# Nanobody variants against a Bacteroidales anti-sigma factor antagonist

The target was an anti-sigma factor antagonist from Bacteroidales.

Target sequence: MEKYEIHSVGSVLDSNTSGDEQAKIVALIEQGHSVALDLSGCSYVSSAGLRVMLYAFKLAKAKSRDVCLVGVSQEVKDVMHMTGFDKFFRFYQTLDELSQP

Starting nanobody, numbered sequentially along the chain: EVQLLESGGGLVQPGGSLRLSCAASGFTLPVFLSSWVRQAPGKGPEWVSGIIPDVDLIMYADSVKGRFTISRDNSKNTLYLQMNSLRAEDTAVYYCAKLVIDDEYSPRLYRGQGTLVTVSS

Predicted starting complex, target first:
């Protein structure tokens, strides 16, 4: 079982918010955590936001950790499918799925 | 106009090697994701490998991991797939695919016409 530190993303992940979000996520990974990005409250992800997710994933994998996505809305998921980005992440519908043995 | 041209396919015996190339031109926006996809006769498309250049991330399908290597040469705008230890099940048409995301987050996927790889004794 992978244990995740949960980081909840705000309503928008774009060029204005991504720098601060990246700093928080990187800090968790540098502490040795796998991170679950909770997007249940996030309705918009720009190309800058996708780069933050990809960078976080790369950094986690370098430390033998993981980044997963939780509560991705159908609108955001549809965009991720169109970009092919979904091939690189594990998706969970709810945070409860992370605590299952 | 965007153009993707695959080359390097052919007939090879099991255990052999081939290097596929994908020459790209006409992109006016940075490429977000470059990948190889294959389609065996009578089967659906199978993702093989991809590279995300902005973060230098490379991924492989489990079926090819350890045998195939994706790479790129930015000076030639060319994507490569080095295929070693080829097996009969690697027989397929191999496609280069590239994803662009514009300023308004409108993703566009481009795919070439493919190059045939046949692995047969």
């Amino acid at each position: 079982m992978e244990k995740y530190e949960i980081h909840s993303v705000g309503s928008v992940l774009d060029s204005n918010t991504s720098g601060d979000e990246q700093a928080k996520i990187v800090a968790l990974i540098e502490q040795g955590h796998s991170v679950a990005l909770d997007l249940s409250g996030c309705s918009y992800v720009s190309s800058a936001g996708l780069r933050v997710m990809l960078y976080a994933f790369k950094l986690a994998k370098a430390k033998s950790r993981d980044v997963c996505l939780v509560g991705v809305s159908q609108e955001v998921k549809d965009v991720m499918h169109m970009t092919g980005f979904d091939k690189f992440f594990r998706f969970y519908q709810t945070l409860d799925e992370l605590s299952q043995p | 106009e965007v153009q993707l041209l695959e080359s390097g396919g052919g007939l090879v015996q099991p255990g052999g090697s081939l290097r596929l190339s994908c020459a790209a031109s006409g992109f006016t926006l940075p490429v977000f994701l470059s990948s190889w996809v294959r389609q065996a006769p009578g089967k659906g498309p199978e993702w093989v490998s991809g590279i995300i250049p902005d973060v230098d991330l490379i991924m492989y399908a489990d079926s090819v991991k350890g045998r195939f290597t994706i790479s790129r040469d930015n000076s030639k705008n060319t994507l490569y797939l080095q295929m070693n230890s080829l097996r009969a099940e690697d027989t397929a048409v191999y496609y280069c695919a590239k994803l662009v995301i514009d300023d308004e987050y409108s993703p566009r996927l481009y795919r070439g016409q493919g190059t045939l790889v046949t692995v047969s004794s």

All structures and binding effects were computed rather than measured.

## 1. P107V

The P107V mutant was compared with the starting sequence, and its predicted binding was worse. Pro107, in the binder's CDR3, had rested against the target's Met82. With valine there, the complex could not be modelled reliably, so the contacts offered no explanation. The mutation was dropped.

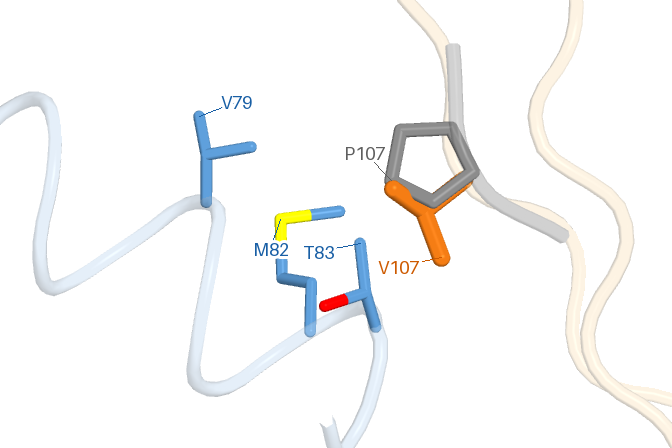
P107V laid onto the earlier pose, with the old side chain gray, the new one orange, and target Val79, Met82 and Thr83 blue. Each close-up shows one of several predicted models, with close polar atoms joined by dashes; only those that persist from model to model count as bonds in the text.

## 2. D54S and L99F

Computed against the parent sequence, D54S with L99F came out negative for binding. Asp54 in CDR2 had formed a salt bridge with target Arg51, and Leu99 in CDR3 had touched target Thr83. Serine removed a charge and phenylalanine added bulk, but no dependable structure emerged, and neither could be blamed separately.

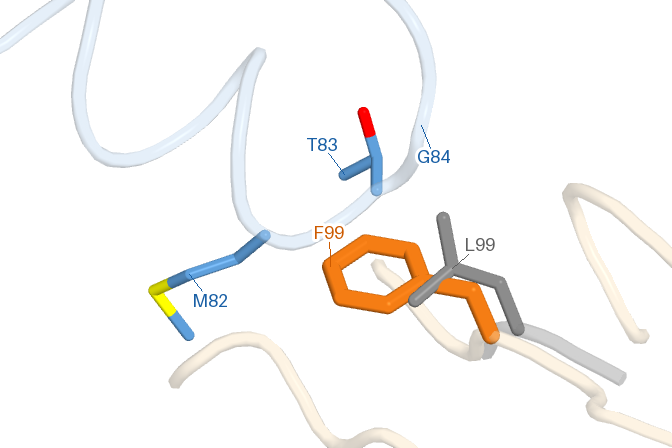
L99F beside target Met82, Thr83 and Gly84.

## 3. P107Y

Adding P107Y was expected to leave binding about the same. The tyrosine gave up proline's contact with target Met82, hydrogen-bonded to the target backbone at Val45 and Ser47, and lay against Ser47, Leu50 and Val79. Binder Tyr105 also reached target Tyr44. These extra contacts brought no predicted advantage, so the parent sequence stayed.

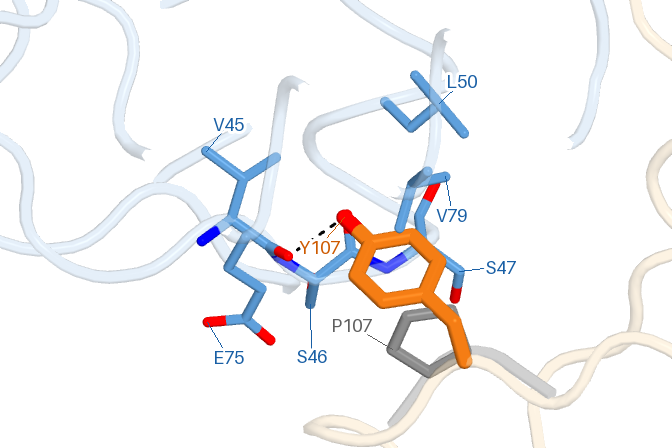
P107Y near target Val45, Ser47, Leu50 and Val79, with the old binder laid onto the new pose.

## 4. F32I and L99R

The mutant carrying F32I and L99R was predicted to bind worse than the parent sequence. Phe32 in CDR1 had covered Leu50, Arg51 and Leu54 on a target helix. Losing that ring could have hurt, as could placing a charge where binder Leu99 had met target Thr83. The mutant had no trustworthy pose to settle the question.

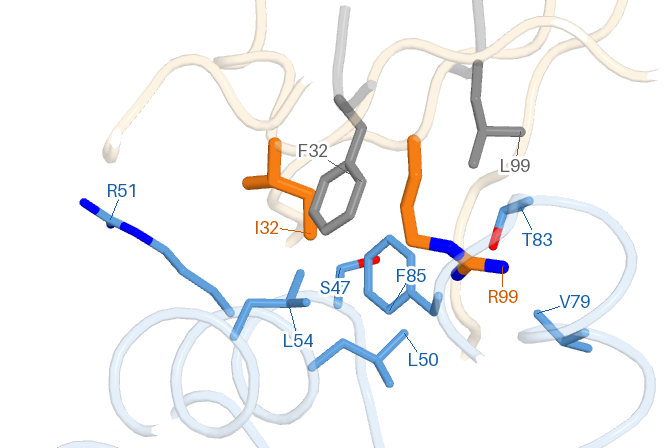
F32I and L99R with target Leu50, Arg51, Leu54 and Thr83.

## 5. V55A and D56K

The computed effect of V55A with D56K was negative for binding. In CDR2, Val55 had contacted target Leu54 and Tyr55 while its backbone hydrogen-bonded to Lys58, a residue that binder Asp56 only grazed. Alanine offered less hydrophobic surface, and the new lysine may have repelled target Lys58. Both ideas remained conjecture because the mutant's placement was uncertain.

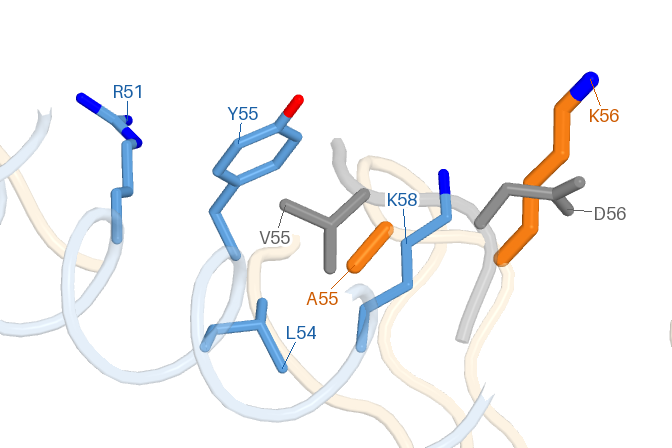
V55A and D56K near target Leu54, Tyr55 and Lys58.

## 6. V55I

Adding V55I was predicted to tighten binding, and this mutant became the parent sequence. Isoleucine kept valine's contacts with target Leu54 and Tyr55 and the backbone hydrogen bond to Lys58, while binder Pro107 gained a contact with target Val79. One extra carbon on the same beta-branched framework probably filled the space along the helix more completely.

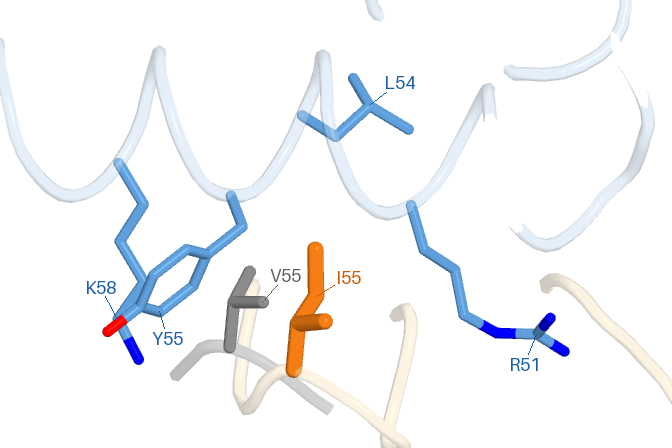
V55I against target Arg51, Leu54, Tyr55 and Lys58.

## 7. L57F

Set against the new parent sequence, L57F was judged far worse in predicted binding. Leu57 in CDR2 had sat against target Lys58 and Phe85, whereas the phenylalanine met target Phe57 and Phe88. The binder shifted, its Trp47 left target Phe85, and its Asp56 lost a backbone hydrogen bond to target Lys58. The ring apparently could not fit without displacing its neighbours.

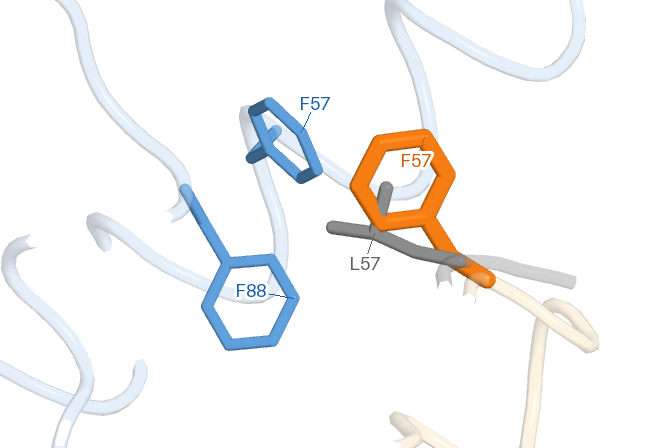
L57F near target Phe57 and Phe88, with the old binder laid onto the new pose.

## 8. I55M

The calculation for I55M came out negative for binding. Methionine retained isoleucine's partners and also reached target Arg51. Elsewhere, however, binder Phe32 lost target Leu50, and binder Trp47 and Leu57 both lost target Phe85. A longer, more flexible side chain may have seated CDR2 less well, and isoleucine was kept.

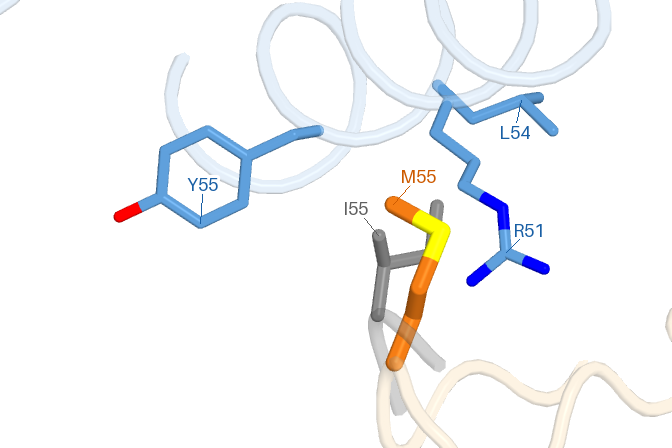
I55M beside target Arg51, Leu54 and Tyr55.

## 9. D54S and I101F

Adding D54S and I101F was expected to strengthen binding, and both were carried forward. In CDR3, Ile101 had touched only target Ser47, while Phe101 spread across Ser46, Ser47, Leu50 and Val79. Binder Ser54 replaced the salt bridge to target Arg51 with a hydrogen bond. Binder Ile55 also reached that arginine, although Pro107 lost target Val79.

The ring's broader coverage was a plausible source of the gain, but neither mutation was tested alone. D54S had also appeared in mutant 2, which showed how little a paired result says about either member.

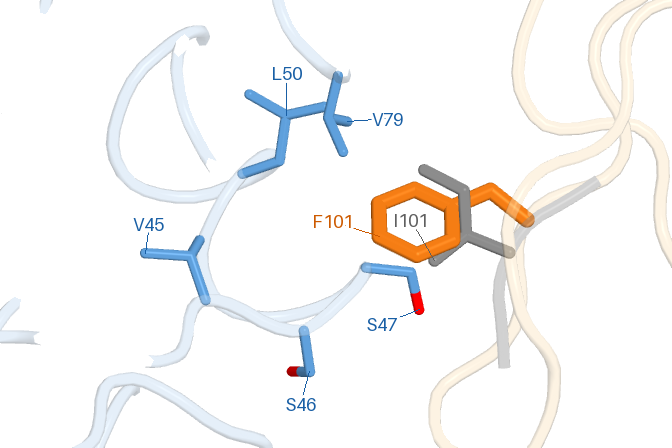
I101F among target Ser46, Ser47, Leu50 and Val79.

## 10. M59Y

The M59Y mutant was assessed against the updated parent sequence, and its modelled binding was far worse. Met59 in CDR2 had nestled among target Phe57, Phe85 and Phe88, of which tyrosine kept only Phe88. Trp47, in the binder's framework, also lost its hydrogen bond to the backbone of target Thr83. Flexible methionine probably conformed to this aromatic cluster better than a rigid ring with a polar tip.

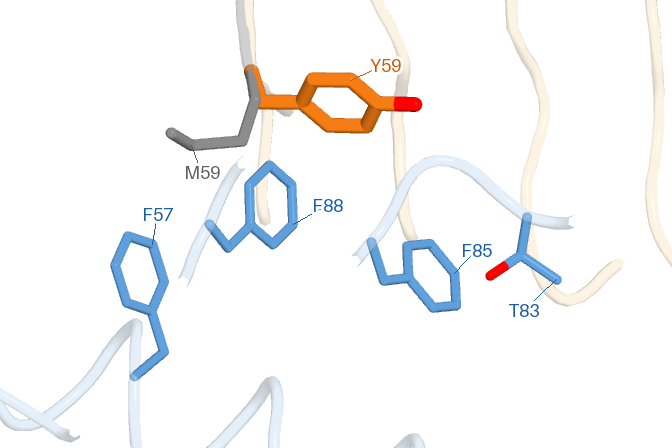
M59Y with target Phe57, Thr83, Phe85 and Phe88.

## 11. F101L and L109I

Computed together, F101L and L109I were strongly negative for binding. Leu101 kept target Ser47 and Leu50 but exchanged Ser46 and Val79 for Arg51. Further along CDR3, Leu109 had only brushed target Met82, whereas isoleucine engaged Val79, Met82 and Thr83. The binder moved, pulling its Phe32 away from target Ser47, Leu50 and Arg51. That rearrangement likely outweighed the new contacts, though either mutation could have caused it.

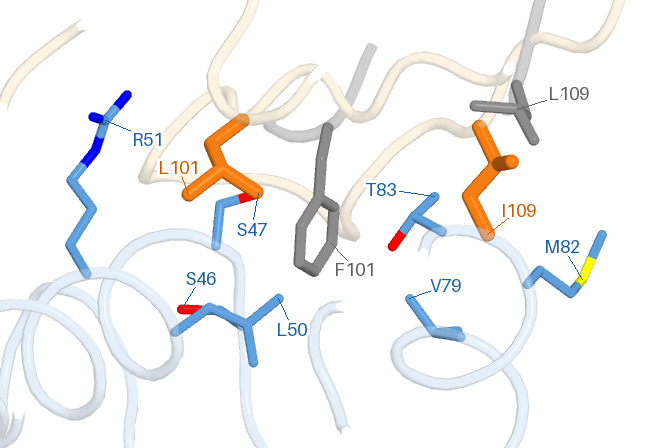
F101L and L109I with target Ser47, Leu50, Arg51, Val79, Met82 and Thr83.

## 12. S54P

Introducing S54P was predicted to weaken binding. The serine's hydrogen bond to target Arg51 disappeared, and proline found no lasting partner. Binder Ile52 and Pro53 picked up the arginine, but Phe32 and Ile55 both lost target Leu54. A second consecutive proline may have bent CDR2 into a less suitable shape.

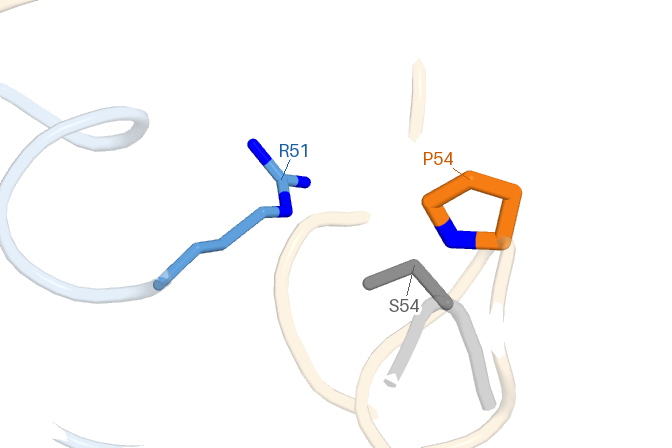
S54P next to target Arg51.

## 13. I55F

Compared with the parent sequence, I55F was far worse in predicted binding. Phenylalanine preserved the contacts with target Arg51, Leu54 and Tyr55 and also leaned against Lys58. Yet the binder changed position, with its Phe32 losing target Ser47 and Leu50 and its Trp47 losing target Phe85. The ring seemed too large for this site.

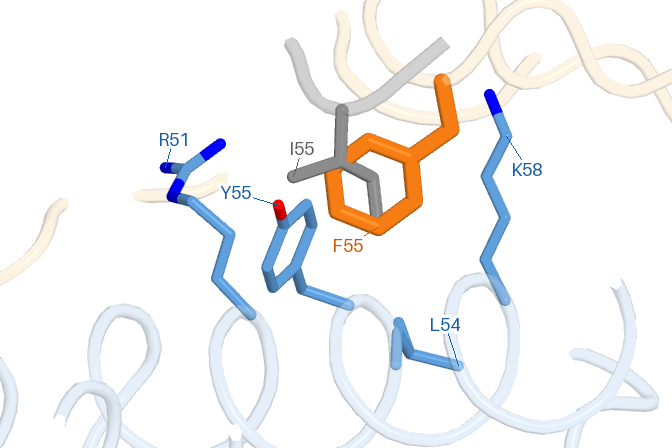
I55F against target Arg51, Leu54, Tyr55 and Lys58.

## 14. M59Y and D103T

The computed outcome of M59Y with D103T was strongly negative for binding. This time Tyr59 hydrogen-bonded to the backbone of target Thr83 and touched Gly84, Phe85 and Phe88, but again missed Phe57. Binder Trp47 lost target Phe85 and Phe88. Position 103 in CDR3 had no consistent target contact before or after. Since M59Y alone had fared similarly, it was probably enough to account for the result.

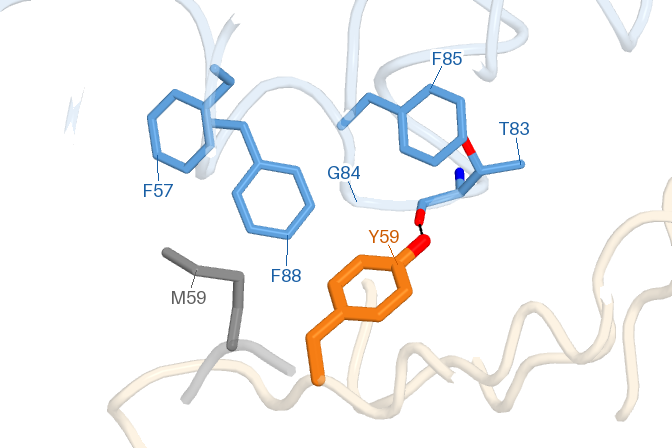
M59Y beside target Phe57, Thr83, Gly84, Phe85 and Phe88.

## 15. F101N and P107I

Adding F101N and P107I was expected to make binding much weaker. Small, polar asparagine replaced the ring that had covered target Leu50 and Val79, and CDR3 also lost the proline beside target Met82. Reduced hydrophobic contact or a looser loop could have contributed, but no credible complex was obtained to check either idea.

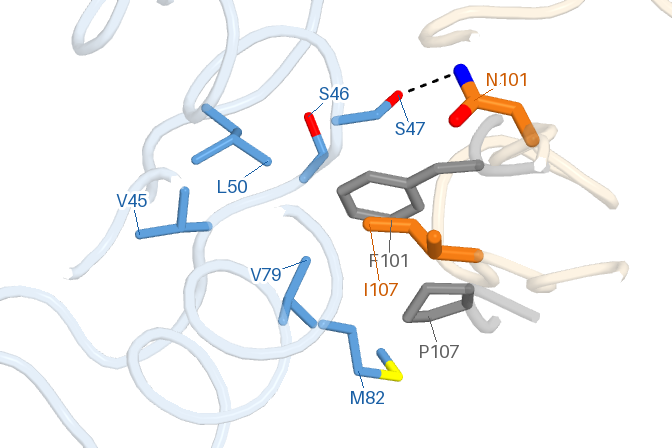
F101N and P107I with target Ser46, Ser47, Leu50, Val79 and Met82.

## 16. L57Y

The L57Y mutant was predicted to bind far worse than the parent sequence. Leucine had contacted target Leu54, Lys58 and Phe85, while tyrosine went to Phe57, Lys61 and Phe88. The binder was displaced, and its Trp47 lost target Phe85, Phe88 and the hydrogen bond to Thr83. Together with L57F, this suggested that the position had no room for an aromatic ring.

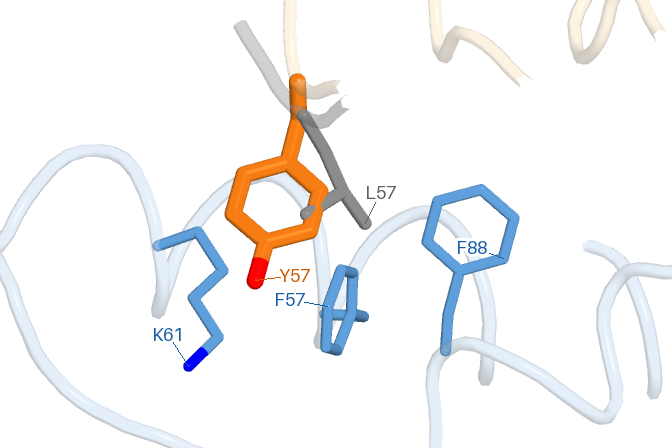
L57Y near target Phe57, Lys61 and Phe88, with the old binder laid onto the new pose.

## 17. L57I

Computed against the parent sequence, L57I was negative for binding. Isoleucine touched the same target residues as leucine, so local contacts did not explain the drop. Elsewhere, binder Ser54 lost its hydrogen bond to target Arg51, binder Ile55 lost target Tyr55, and binder Glu104 approached the similarly charged target Asp14. Branching closer to the backbone may have nudged the loop.

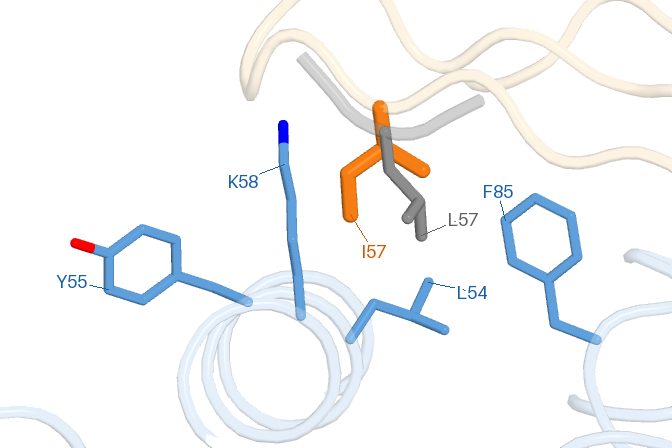
L57I with target Leu54, Tyr55, Lys58 and Phe85.

## 18. I55V

Restoring valine through I55V was expected to weaken binding greatly. The shorter side chain still touched target Arg51, and the backbone hydrogen bond to Lys58 survived, but target Leu54 and Tyr55 were no longer in contact. This agreed with mutant 6 and suggested that isoleucine's extra reach still mattered alongside Ser54 and Phe101.

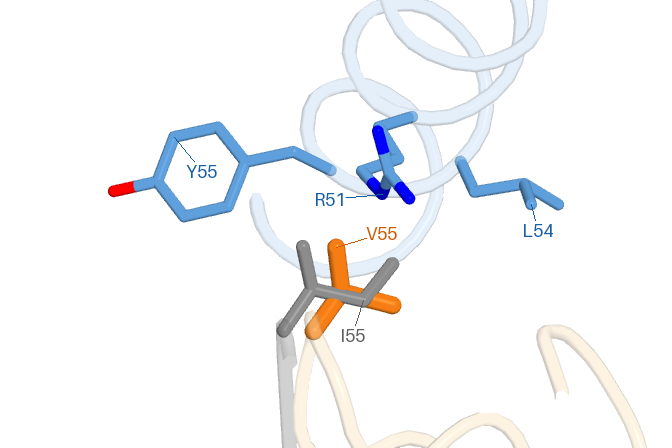
I55V beside target Arg51, Leu54 and Tyr55.

## 19. L33S

The L33S mutant was judged better than the parent sequence in predicted binding, and it was kept. Leu33 in CDR1 had touched target Thr83 and Phe85, and serine retained only Thr83. In exchange, binder Phe32 reached target Thr83, binder Leu57 reached target Phe57, and binder Met59 reached target Lys61. The smaller residue probably let the surrounding side chains settle closer.

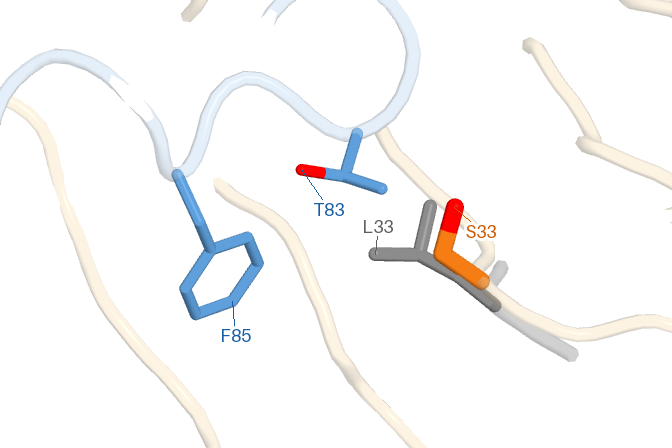
L33S next to target Thr83 and Phe85.

## The best design and what the target favored

The top-ranked design carried L33S, D54S, V55I and I101F. Its predicted binding was far better than that of the starting nanobody, and its interface was modelled with confidence.

Final sequence: EVQLLESGGGLVQPGGSLRLSCAASGFTLPVFSSSWVRQAPGKGPEWVSGIIPSIDLIMYADSVKGRFTISRDNSKNTLYLQMNSLRAEDTAVYYCAKLVFDDEYSPRLYRGQGTLVTVSS

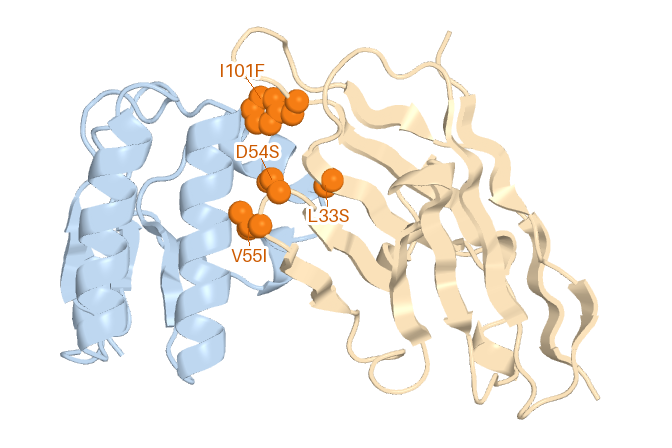
The whole final complex, with the target pale blue, the binder pale orange, and side chains that differ from the start as orange spheres.

The predictions favored a closely fitted, largely hydrophobic surface against the target's helices. Binder Phe32 and Ile55 covered the stretch from target Ser47 to Tyr55, and binder Phe101 bridged target Leu50 and Val79. Binder Trp47, Ile52, Leu57 and Met59 shared the target's aromatic cluster of Phe57, Phe85 and Phe88. Hydrogen bonds linked binder Trp47 to target Thr83, and the CDR2 backbone to target Lys58. In the final model, binder Asp103 also bonded to target Ser15, Tyr44 and Ser46 through Ala48, although its contribution was never isolated.

Among the side chains tried, the predictions preferred isoleucine at binder position 55, leucine at 57, methionine at 59 and a small serine at 33. The best design had phenylalanine at 32 and 101 and leucine at 99, but those positions were only changed in pairs. Serine outperformed proline at 54, while 107 tolerated proline or tyrosine better than valine.

The predictions argued most strongly against aromatic rings at binder positions 55, 57 and 59, and against shortening Ile55. Added contacts were a poor guide by themselves, and the favored side chains were those that fitted while leaving binder Phe32 and Trp47 seated on the target.